Engineer: The target is the dehydratase medium subunit from Fictibacillus.

Target sequence: MDDHKAVFVPIISQKVSSSISLKEMCAGLEEEGVPYRISAEPQEHSSSLPISILIKGNQFMIFHEKLPEGQSYLNGTAGLERWGGKNAARLVKGLPLCLE

Starting binder: SAGEELINLAIELLAKGQKAVREFVKQVLLYLALIDDESAKRAIKEYAKTFRKVAEGKLNVEPIFNGLTVEVPESEEAEFVEKAKKRIEELEAQ

Co-folded model of the target and the binder:
């Protein structure tokens, strides 16, 4: 058990304007019961969870630590934020992806 | 088995499906590679049912997945599917 790291999904949201709704993204995570923290900058190794979310410009990207560096698992655009958050949480929990 | 059904349906859907269906299939197969073995075994059963509904026209994934992408180019799909098949076979052999 990693007692030096907190359990949360990092959401990196740049300071510039974005068409991606943080509110909807967070709602997706909250519906699945997975904690998250929003920051403007990446914070390496701050979380024990293998999932992180980057919001940049007109898209969001969900990353998994098992994938090669720089490769996202799932990319999405405006309108898919809540679904993206739900599925990031499900990837954390090892549950089937949500189709709703 | 559920794994055999899942793979056979995945191959069918990748060959015949619209873009959103093909993206959904790739997303699920990649997902199975990312989660732990016990979760993957359970997910295989659930996704075999889901893929069957998609193939029968009883479930429409287009509204959700038409805007989502995974990083598996069409030129690499055959190798990607073969890797997924081997993982599923290994999980079911446990």
């Amino acid at each position: 058990m990693d007692d030096h790291k907190a359990v949360f999904v990092p959401i990196i949201s740049q300071k510039v304007s974005s068409s991606i709704s943080l509110k909807e993204m967070c709602a997706g995570l909250e519906e699945e019961g997975v904690p998250y923290r929003i920051s403007a900058e990446p914070q390496e190794h701050s979380s024990s969870l293998p999932i992180s979310i980057l919001i940049k410009g007109n898209q969001f990207m969900i990353f998994h630590e098992k994938l090669p560096e720089g490769q996202s698992y799932l990319n999405g655009t405006a309108g898919l934020e809540r679904w993206g958050g739900k599925n990031a949480a499900r990837l954390v929990k090892g549950l089937p992806l949500c189709l709703e | 088995s559920a794994g055999e059904e899942l793979i056979n349906l995945a191959i069918e859907l990748l060959a015949k499906g619209q873009k959103a269906v093909r993206e959904f299939v790739k997303q699920v197969l990649l997902y199975l590679a990312l989660i732990d073995d016990e979760s993957a075994k359970r997910a295989i059963k659930e996704y075999a049912k889901t893929f069957r509904k998609v193939a029968e026209g009883k479930l429409n994934v287009e509204p959700i997945f038409n805007g989502l992408t995974v990083e598996v180019p069409e030129s690499e799909e055959a190798e990607f599917v073969e890797k997924a098949k081997k993982r599923i076979e290994e999980l079911e052999a446990q």

Analyst: All structures here, and all effects on binding, are computed rather than measured.

Engineer: What does Leu68Phe in the binder do to complex formation?

Analyst: It is predicted to leave it about the same. Leu68, on the binder's strand, rests against the target's Leu74, Leu80 and Trp83. Phenylalanine keeps these and reaches Phe60 and Gly76, while some contacts with target Tyr73 and Gln71 disappear elsewhere. This hydrophobic patch seems to accept a ring without rewarding it, so leucine stays.

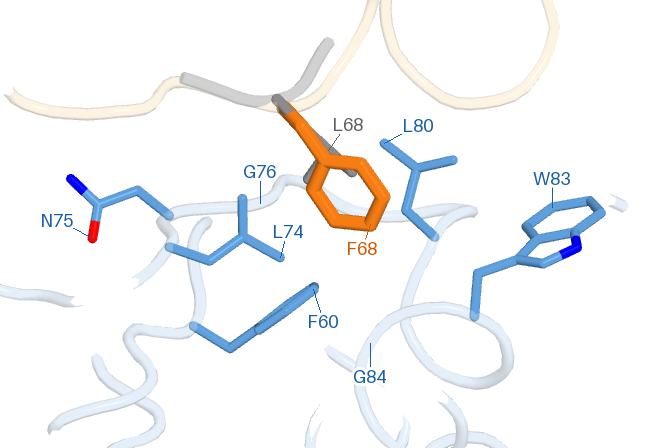
Leu68Phe, with the old side chain gray, the new one orange, and target residues including Leu74, Leu80 and Trp83 blue. Dashes in these pictures mark polar contacts in a single prediction; the text follows the consensus of the predictions, so the two can differ.

Engineer: Would Leu34Met hurt the binder's grip?

Analyst: Yes, it is expected to weaken binding. Leu34, in the second helix, nestles among the target's His64, Leu67, Tyr73 and Leu91, and its backbone hydrogen-bonds to Lys66. Methionine keeps all but Leu91. Branched leucine may fill this hollow better than a flexible, unbranched chain, and it is retained.

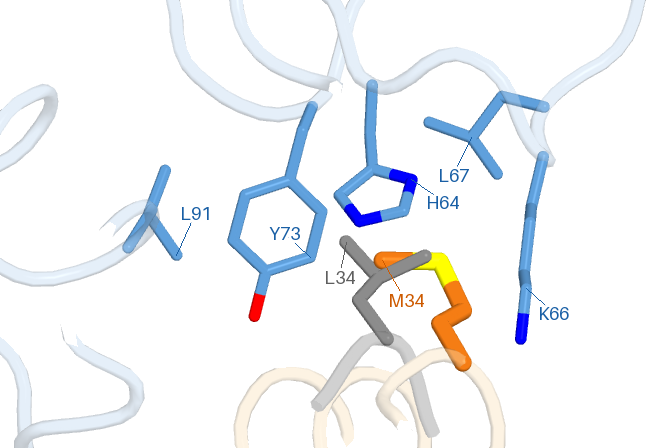
Leu34Met among target His64, Lys66, Leu67, Tyr73 and Leu91.

Engineer: Is it correct to say that Leu34Tyr/Gly67Gln outperforms the working design?

Analyst: No, it is predicted to bind far worse. No reliable complex emerges, so the new contacts are unknown. Tyrosine may crowd the space around binder position 34, or glutamine may not fit where Gly67, in the fourth helix, skims target Asn75, Gly76, Thr77 and Leu80. The effects can't be separated, and both changes are dropped.

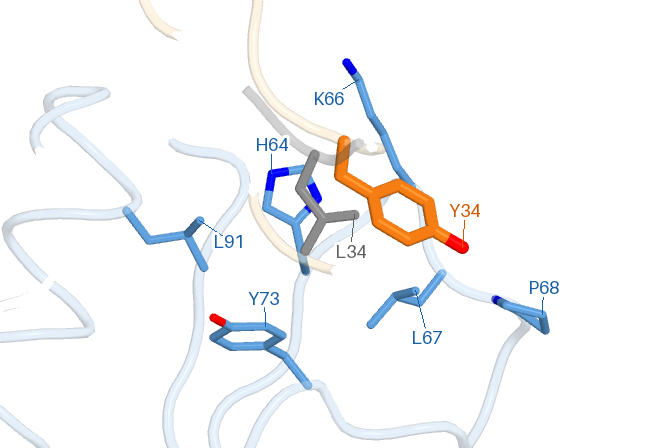
Leu34Tyr, laid onto the earlier design's pose, near target His64, Leu67, Tyr73 and Leu91.

Engineer: How does Ile64Gly affect complex formation?

Analyst: Complex formation is predicted to be strongly disfavored. Ile64, in the fourth helix, lies against the target's Trp83, Leu99 and Glu100, and the variant can't be placed with confidence. Glycine removes that hydrophobic surface and may also loosen the helix. Isoleucine stays.

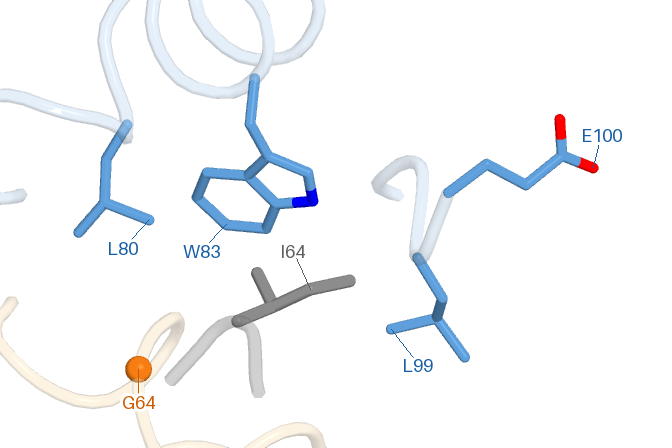
Ile64Gly, laid onto the earlier design's pose, beside target Trp83, Leu99 and Glu100.

Engineer: Would Tyr47Phe weaken the hold on the target?

Analyst: Yes, predicted binding falls sharply. Tyr47, in the third helix, leans on target Pro96 and hydrogen-bonds to the backbone of Leu97. Phenylalanine lacks only the hydroxyl, yet gives no dependable bound structure. That suggests the hydrogen bond is an important anchor, and tyrosine is kept.

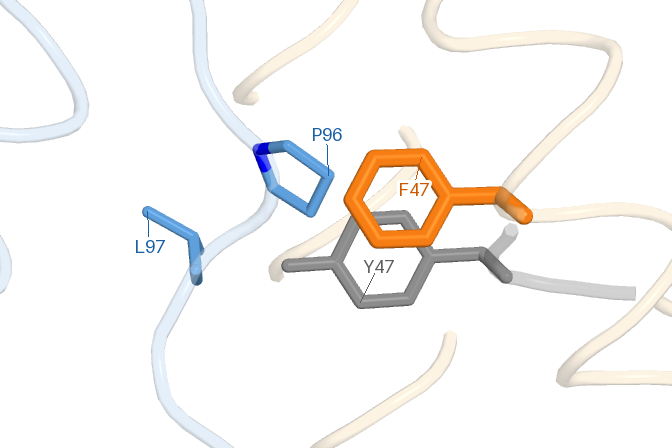
Tyr47Phe next to target Pro96 and Leu97.

Engineer: Does Leu30Trp outperform the working design?

Analyst: No, it is expected to underperform by a wide margin. Leu30, in the second helix, touches target Tyr73. With tryptophan the binder's placement is uncertain, perhaps because the bulky indole has too little room there. The change is discarded.

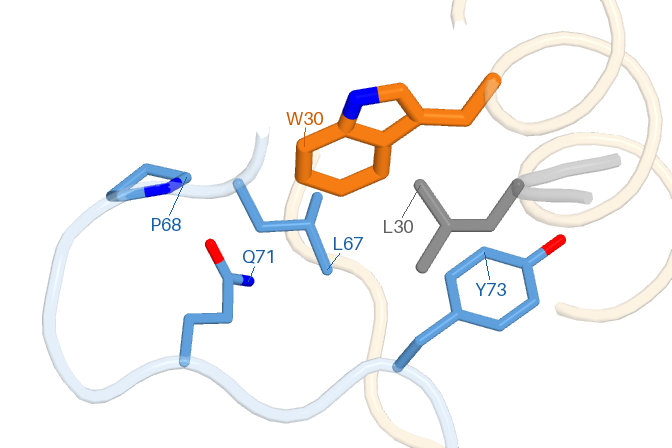
Leu30Trp near target Leu67, Pro68, Gln71 and Tyr73.

Engineer: What is the outlook for complex formation with Glu71Gly?

Analyst: It is predicted to be strongly favored. The binder's Glu71 sits in a loop, against the target's Gln71. Glycine instead uses its backbone to hydrogen-bond to that glutamine and to the backbone of target Tyr73. Binder Gly67 also gains hydrogen bonds to target Thr77, although binder Gln27 and Tyr31 lose some contacts. Shedding the long, charged side chain may let this stretch settle along the target's strand. This becomes the working design.

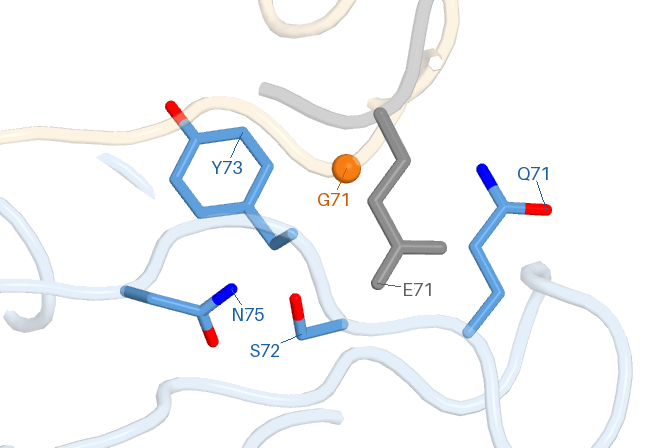
Glu71Gly alongside target Gln71, Ser72, Tyr73 and Asn75.

Engineer: Would Gln27Ala/Leu68Ile hurt the grip?

Analyst: No, modelled binding improves. Gln27, in the second helix, both presses on target Tyr73 and hydrogen-bonds to it, whereas alanine offers only a backbone hydrogen bond. Isoleucine at binder position 68 meets target Leu74, Leu80 and Trp83, just as leucine does. Meanwhile, binder Tyr31 gains contact with target Tyr73 and Pro96, and trades a hydrogen bond to the Gly94 backbone for one to that of Arg90. Neither change can be credited alone, and both are carried forward.

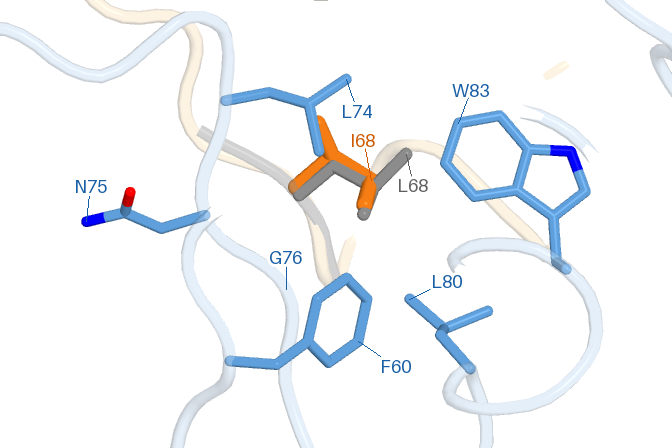
Leu68Ile against target Leu74, Leu80 and Trp83.

Engineer: Is it fair to say that Leu34Asn binds better than the working design?

Analyst: No, it is predicted to bind worse. Asparagine still touches target His64 and Leu67 and makes backbone hydrogen bonds to His64 and Lys66, but it gives up leucine's packing against Lys66, Tyr73 and Leu91. Methionine also loses target Leu91, which suggests that reaching this nonpolar residue matters. Leucine remains.

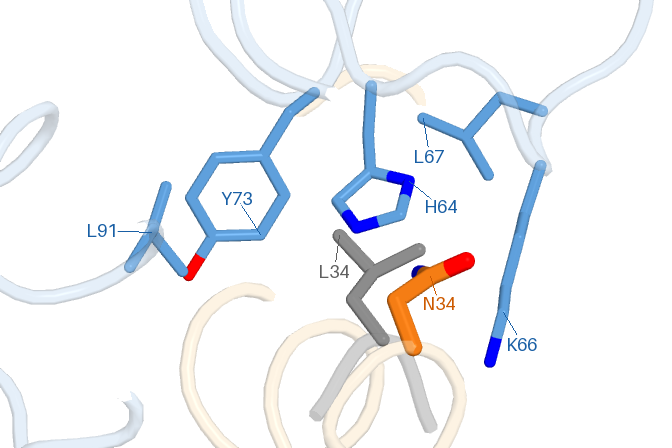
Leu34Asn among target His64, Lys66, Leu67, Tyr73 and Leu91.

Engineer: What does Tyr31Gln mean for complex formation?

Analyst: Complex formation is predicted to be favored. Tyr31, in the second helix, contacts the target's Tyr73, Leu91, Leu95, Pro96 and Leu97, and hydrogen-bonds to the backbones of Arg90 and Leu95. Glutamine keeps just the Tyr73 contact and the Leu95 bond. Elsewhere, binder Glu46 reaches target Pro96, and binder Ile64 leaves target Glu100. These sparser contacts don't explain the gain. Gln31 joins the working design.

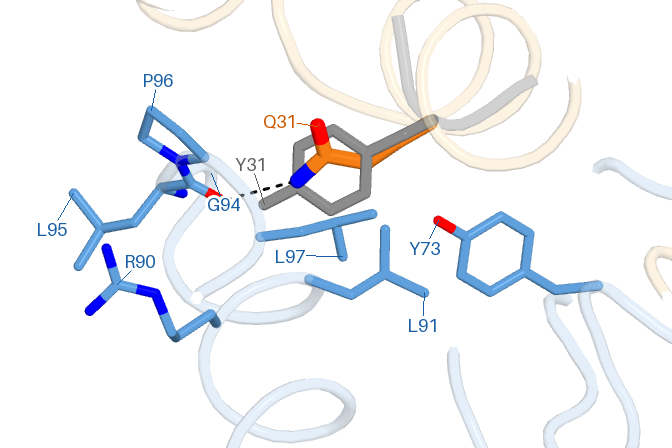
Tyr31Gln with target Tyr73, Arg90, Leu91, Leu95, Pro96 and Leu97.

Engineer: Would Val54Ile loosen the binder's hold?

Analyst: No, binding is expected to hold steady. Neither side chain at this third-helix position makes lasting contact with the target. A new contact between binder Val61 and target Leu99 brings no evident benefit, so valine stays.

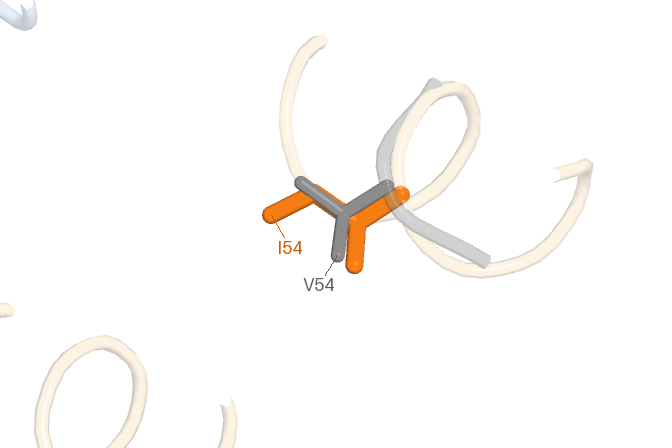
Val54Ile, with no target residue close enough to be drawn.

Engineer: Does Ile64Val/Gly71Ala beat the working design?

Analyst: No, predicted binding is on par. The shorter valine keeps target Trp83 but loses Leu99. Alanine only grazes target Gln71, Ser72 and Tyr73, without glycine's hydrogen bonds, and binder Gln31 picks up target Leu97. Unless the two changes offset each other, this suggests that Glu71Gly helps more by removing glutamate than by adding those bonds. Neither change is adopted.

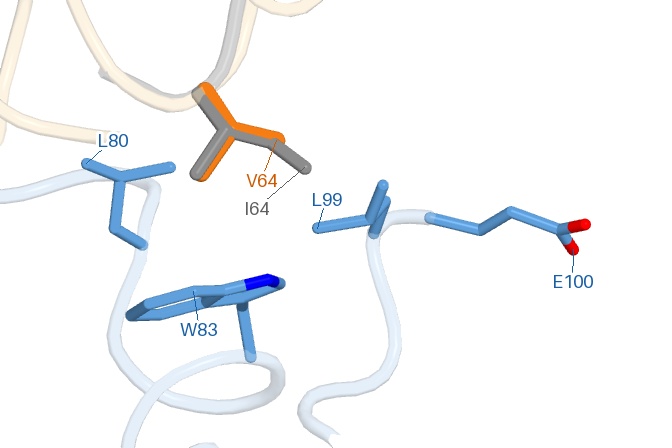
Ile64Val near target Leu80, Trp83, Leu99 and Glu100.

Engineer: How does complex formation respond to Glu46Arg?

Analyst: It is predicted to be essentially unaffected. Either residue at this third-helix position rests on target Pro96. Reversing the charge seems to matter little against an uncharged proline, and glutamate is kept.

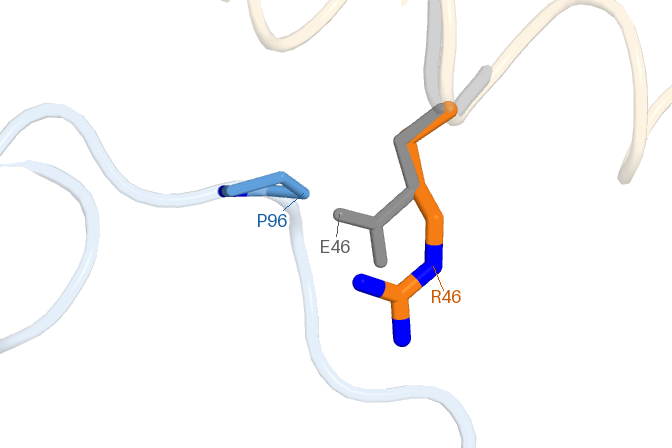
Glu46Arg beside target Pro96.

Engineer: Would Pro63Ser cost the binder any grip?

Analyst: No, computed binding stays about level. Pro63, in the fourth helix, only brushes target Leu80, and serine makes no consistent contact. There appears to be little to lose here, and the working design stands.

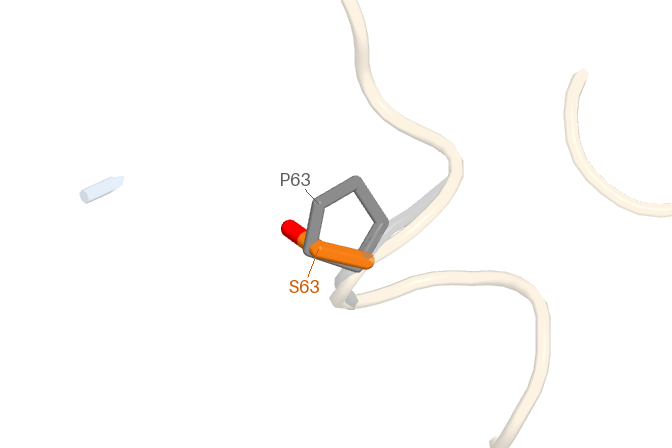
Pro63Ser, with no target residue near enough to be shown.

Engineer: Is it correct that Thr50Ser outperforms the working design?

Analyst: No, the two are predicted to bind about equally. Threonine and serine at this third-helix position both scarcely reach target Leu99, so the extra methyl group probably contributes little. Threonine stays.

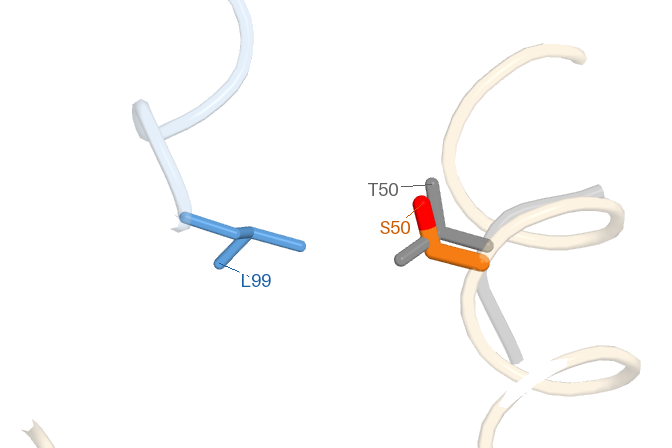
Thr50Ser near target Leu99.

Engineer: What effect does Leu30Met/Ile68Val have on complex formation?

Analyst: Little or none is predicted. Methionine preserves leucine's contacts with target Leu67 and Tyr73, perhaps flexing into a space that tryptophan cannot. Valine holds target Leu74 and Trp83 but loses Leu80. Elsewhere, binder Gln31 loses target Tyr73, while binder Ile64 and Phe65 gain target Glu100 and Leu99, respectively. The pair is not carried forward.

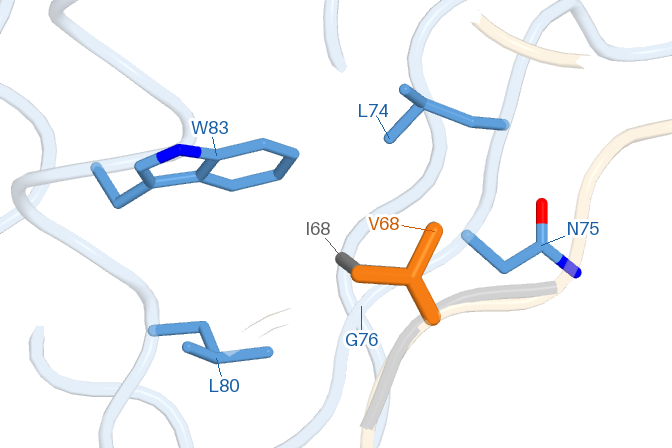
Ile68Val facing target Leu74, Leu80 and Trp83.

Engineer: Would Ile64Leu hurt binding?

Analyst: No, it is expected to hold steady. Leucine covers target Trp83 and Leu99 as isoleucine does. Given the glycine and valine variants, this position seems to need a hydrophobic side chain more than a particular branching pattern. Isoleucine is retained.

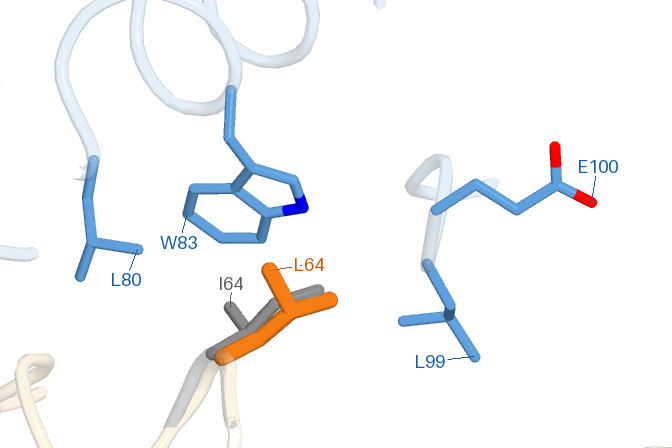
Ile64Leu beside target Leu80, Trp83, Leu99 and Glu100.

Engineer: Which design ranks highest overall?

Analyst: The one carrying Gln27Ala/Tyr31Gln/Leu68Ile/Glu71Gly. It is predicted to bind far better than the starting binder, and its interface is modelled with confidence.

Final binder: SAGEELINLAIELLAKGQKAVREFVKAVLLQLALIDDESAKRAIKEYAKTFRKVAEGKLNVEPIFNGITVGVPESEEAEFVEKAKKRIEELEAQ

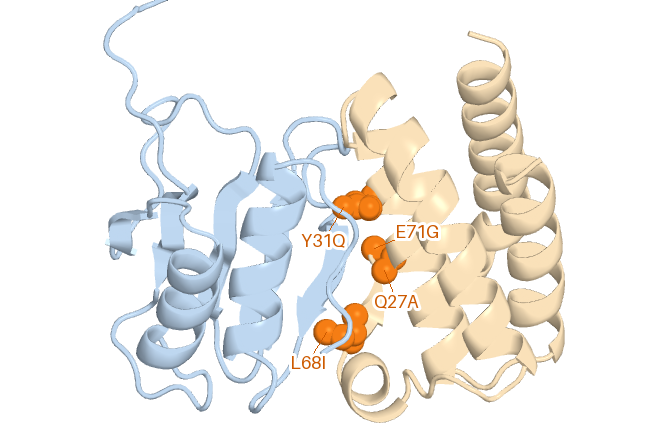
The whole final complex, with the target pale blue, the binder pale orange, and side chains that differ from the start as orange spheres.

Engineer: What does this target want from a binder?

Analyst: The predictions favor medium-sized hydrophobic side chains in two areas. In one, binder Leu34 fits among target His64, Leu67, Tyr73 and Leu91, with binder Leu30 alongside. In the other, binder positions 64 and 68 meet target Trp83. That area looks more forgiving, accepting leucine or isoleucine at either position, phenylalanine at 68, and valine in the paired variants.

They also favor hydrogen bonds to the target's backbone. Binder Tyr47 and Gln31 reach target Leu97 and Leu95, while the backbones of binder Gly67, Thr69 and Gly71 pair with target Thr77, Asn75 and Tyr73. A small residue suits binder position 71, and alanine at 27 is supported only together with Ile68.

On the binder, the predictions argue against glutamate at 71, phenylalanine at 47, glycine at 64, tryptophan at 30, methionine or asparagine at 34, and the Leu34Tyr/Gly67Gln pair. The changes tried at 46, 50, 54 and 63 make little predicted difference.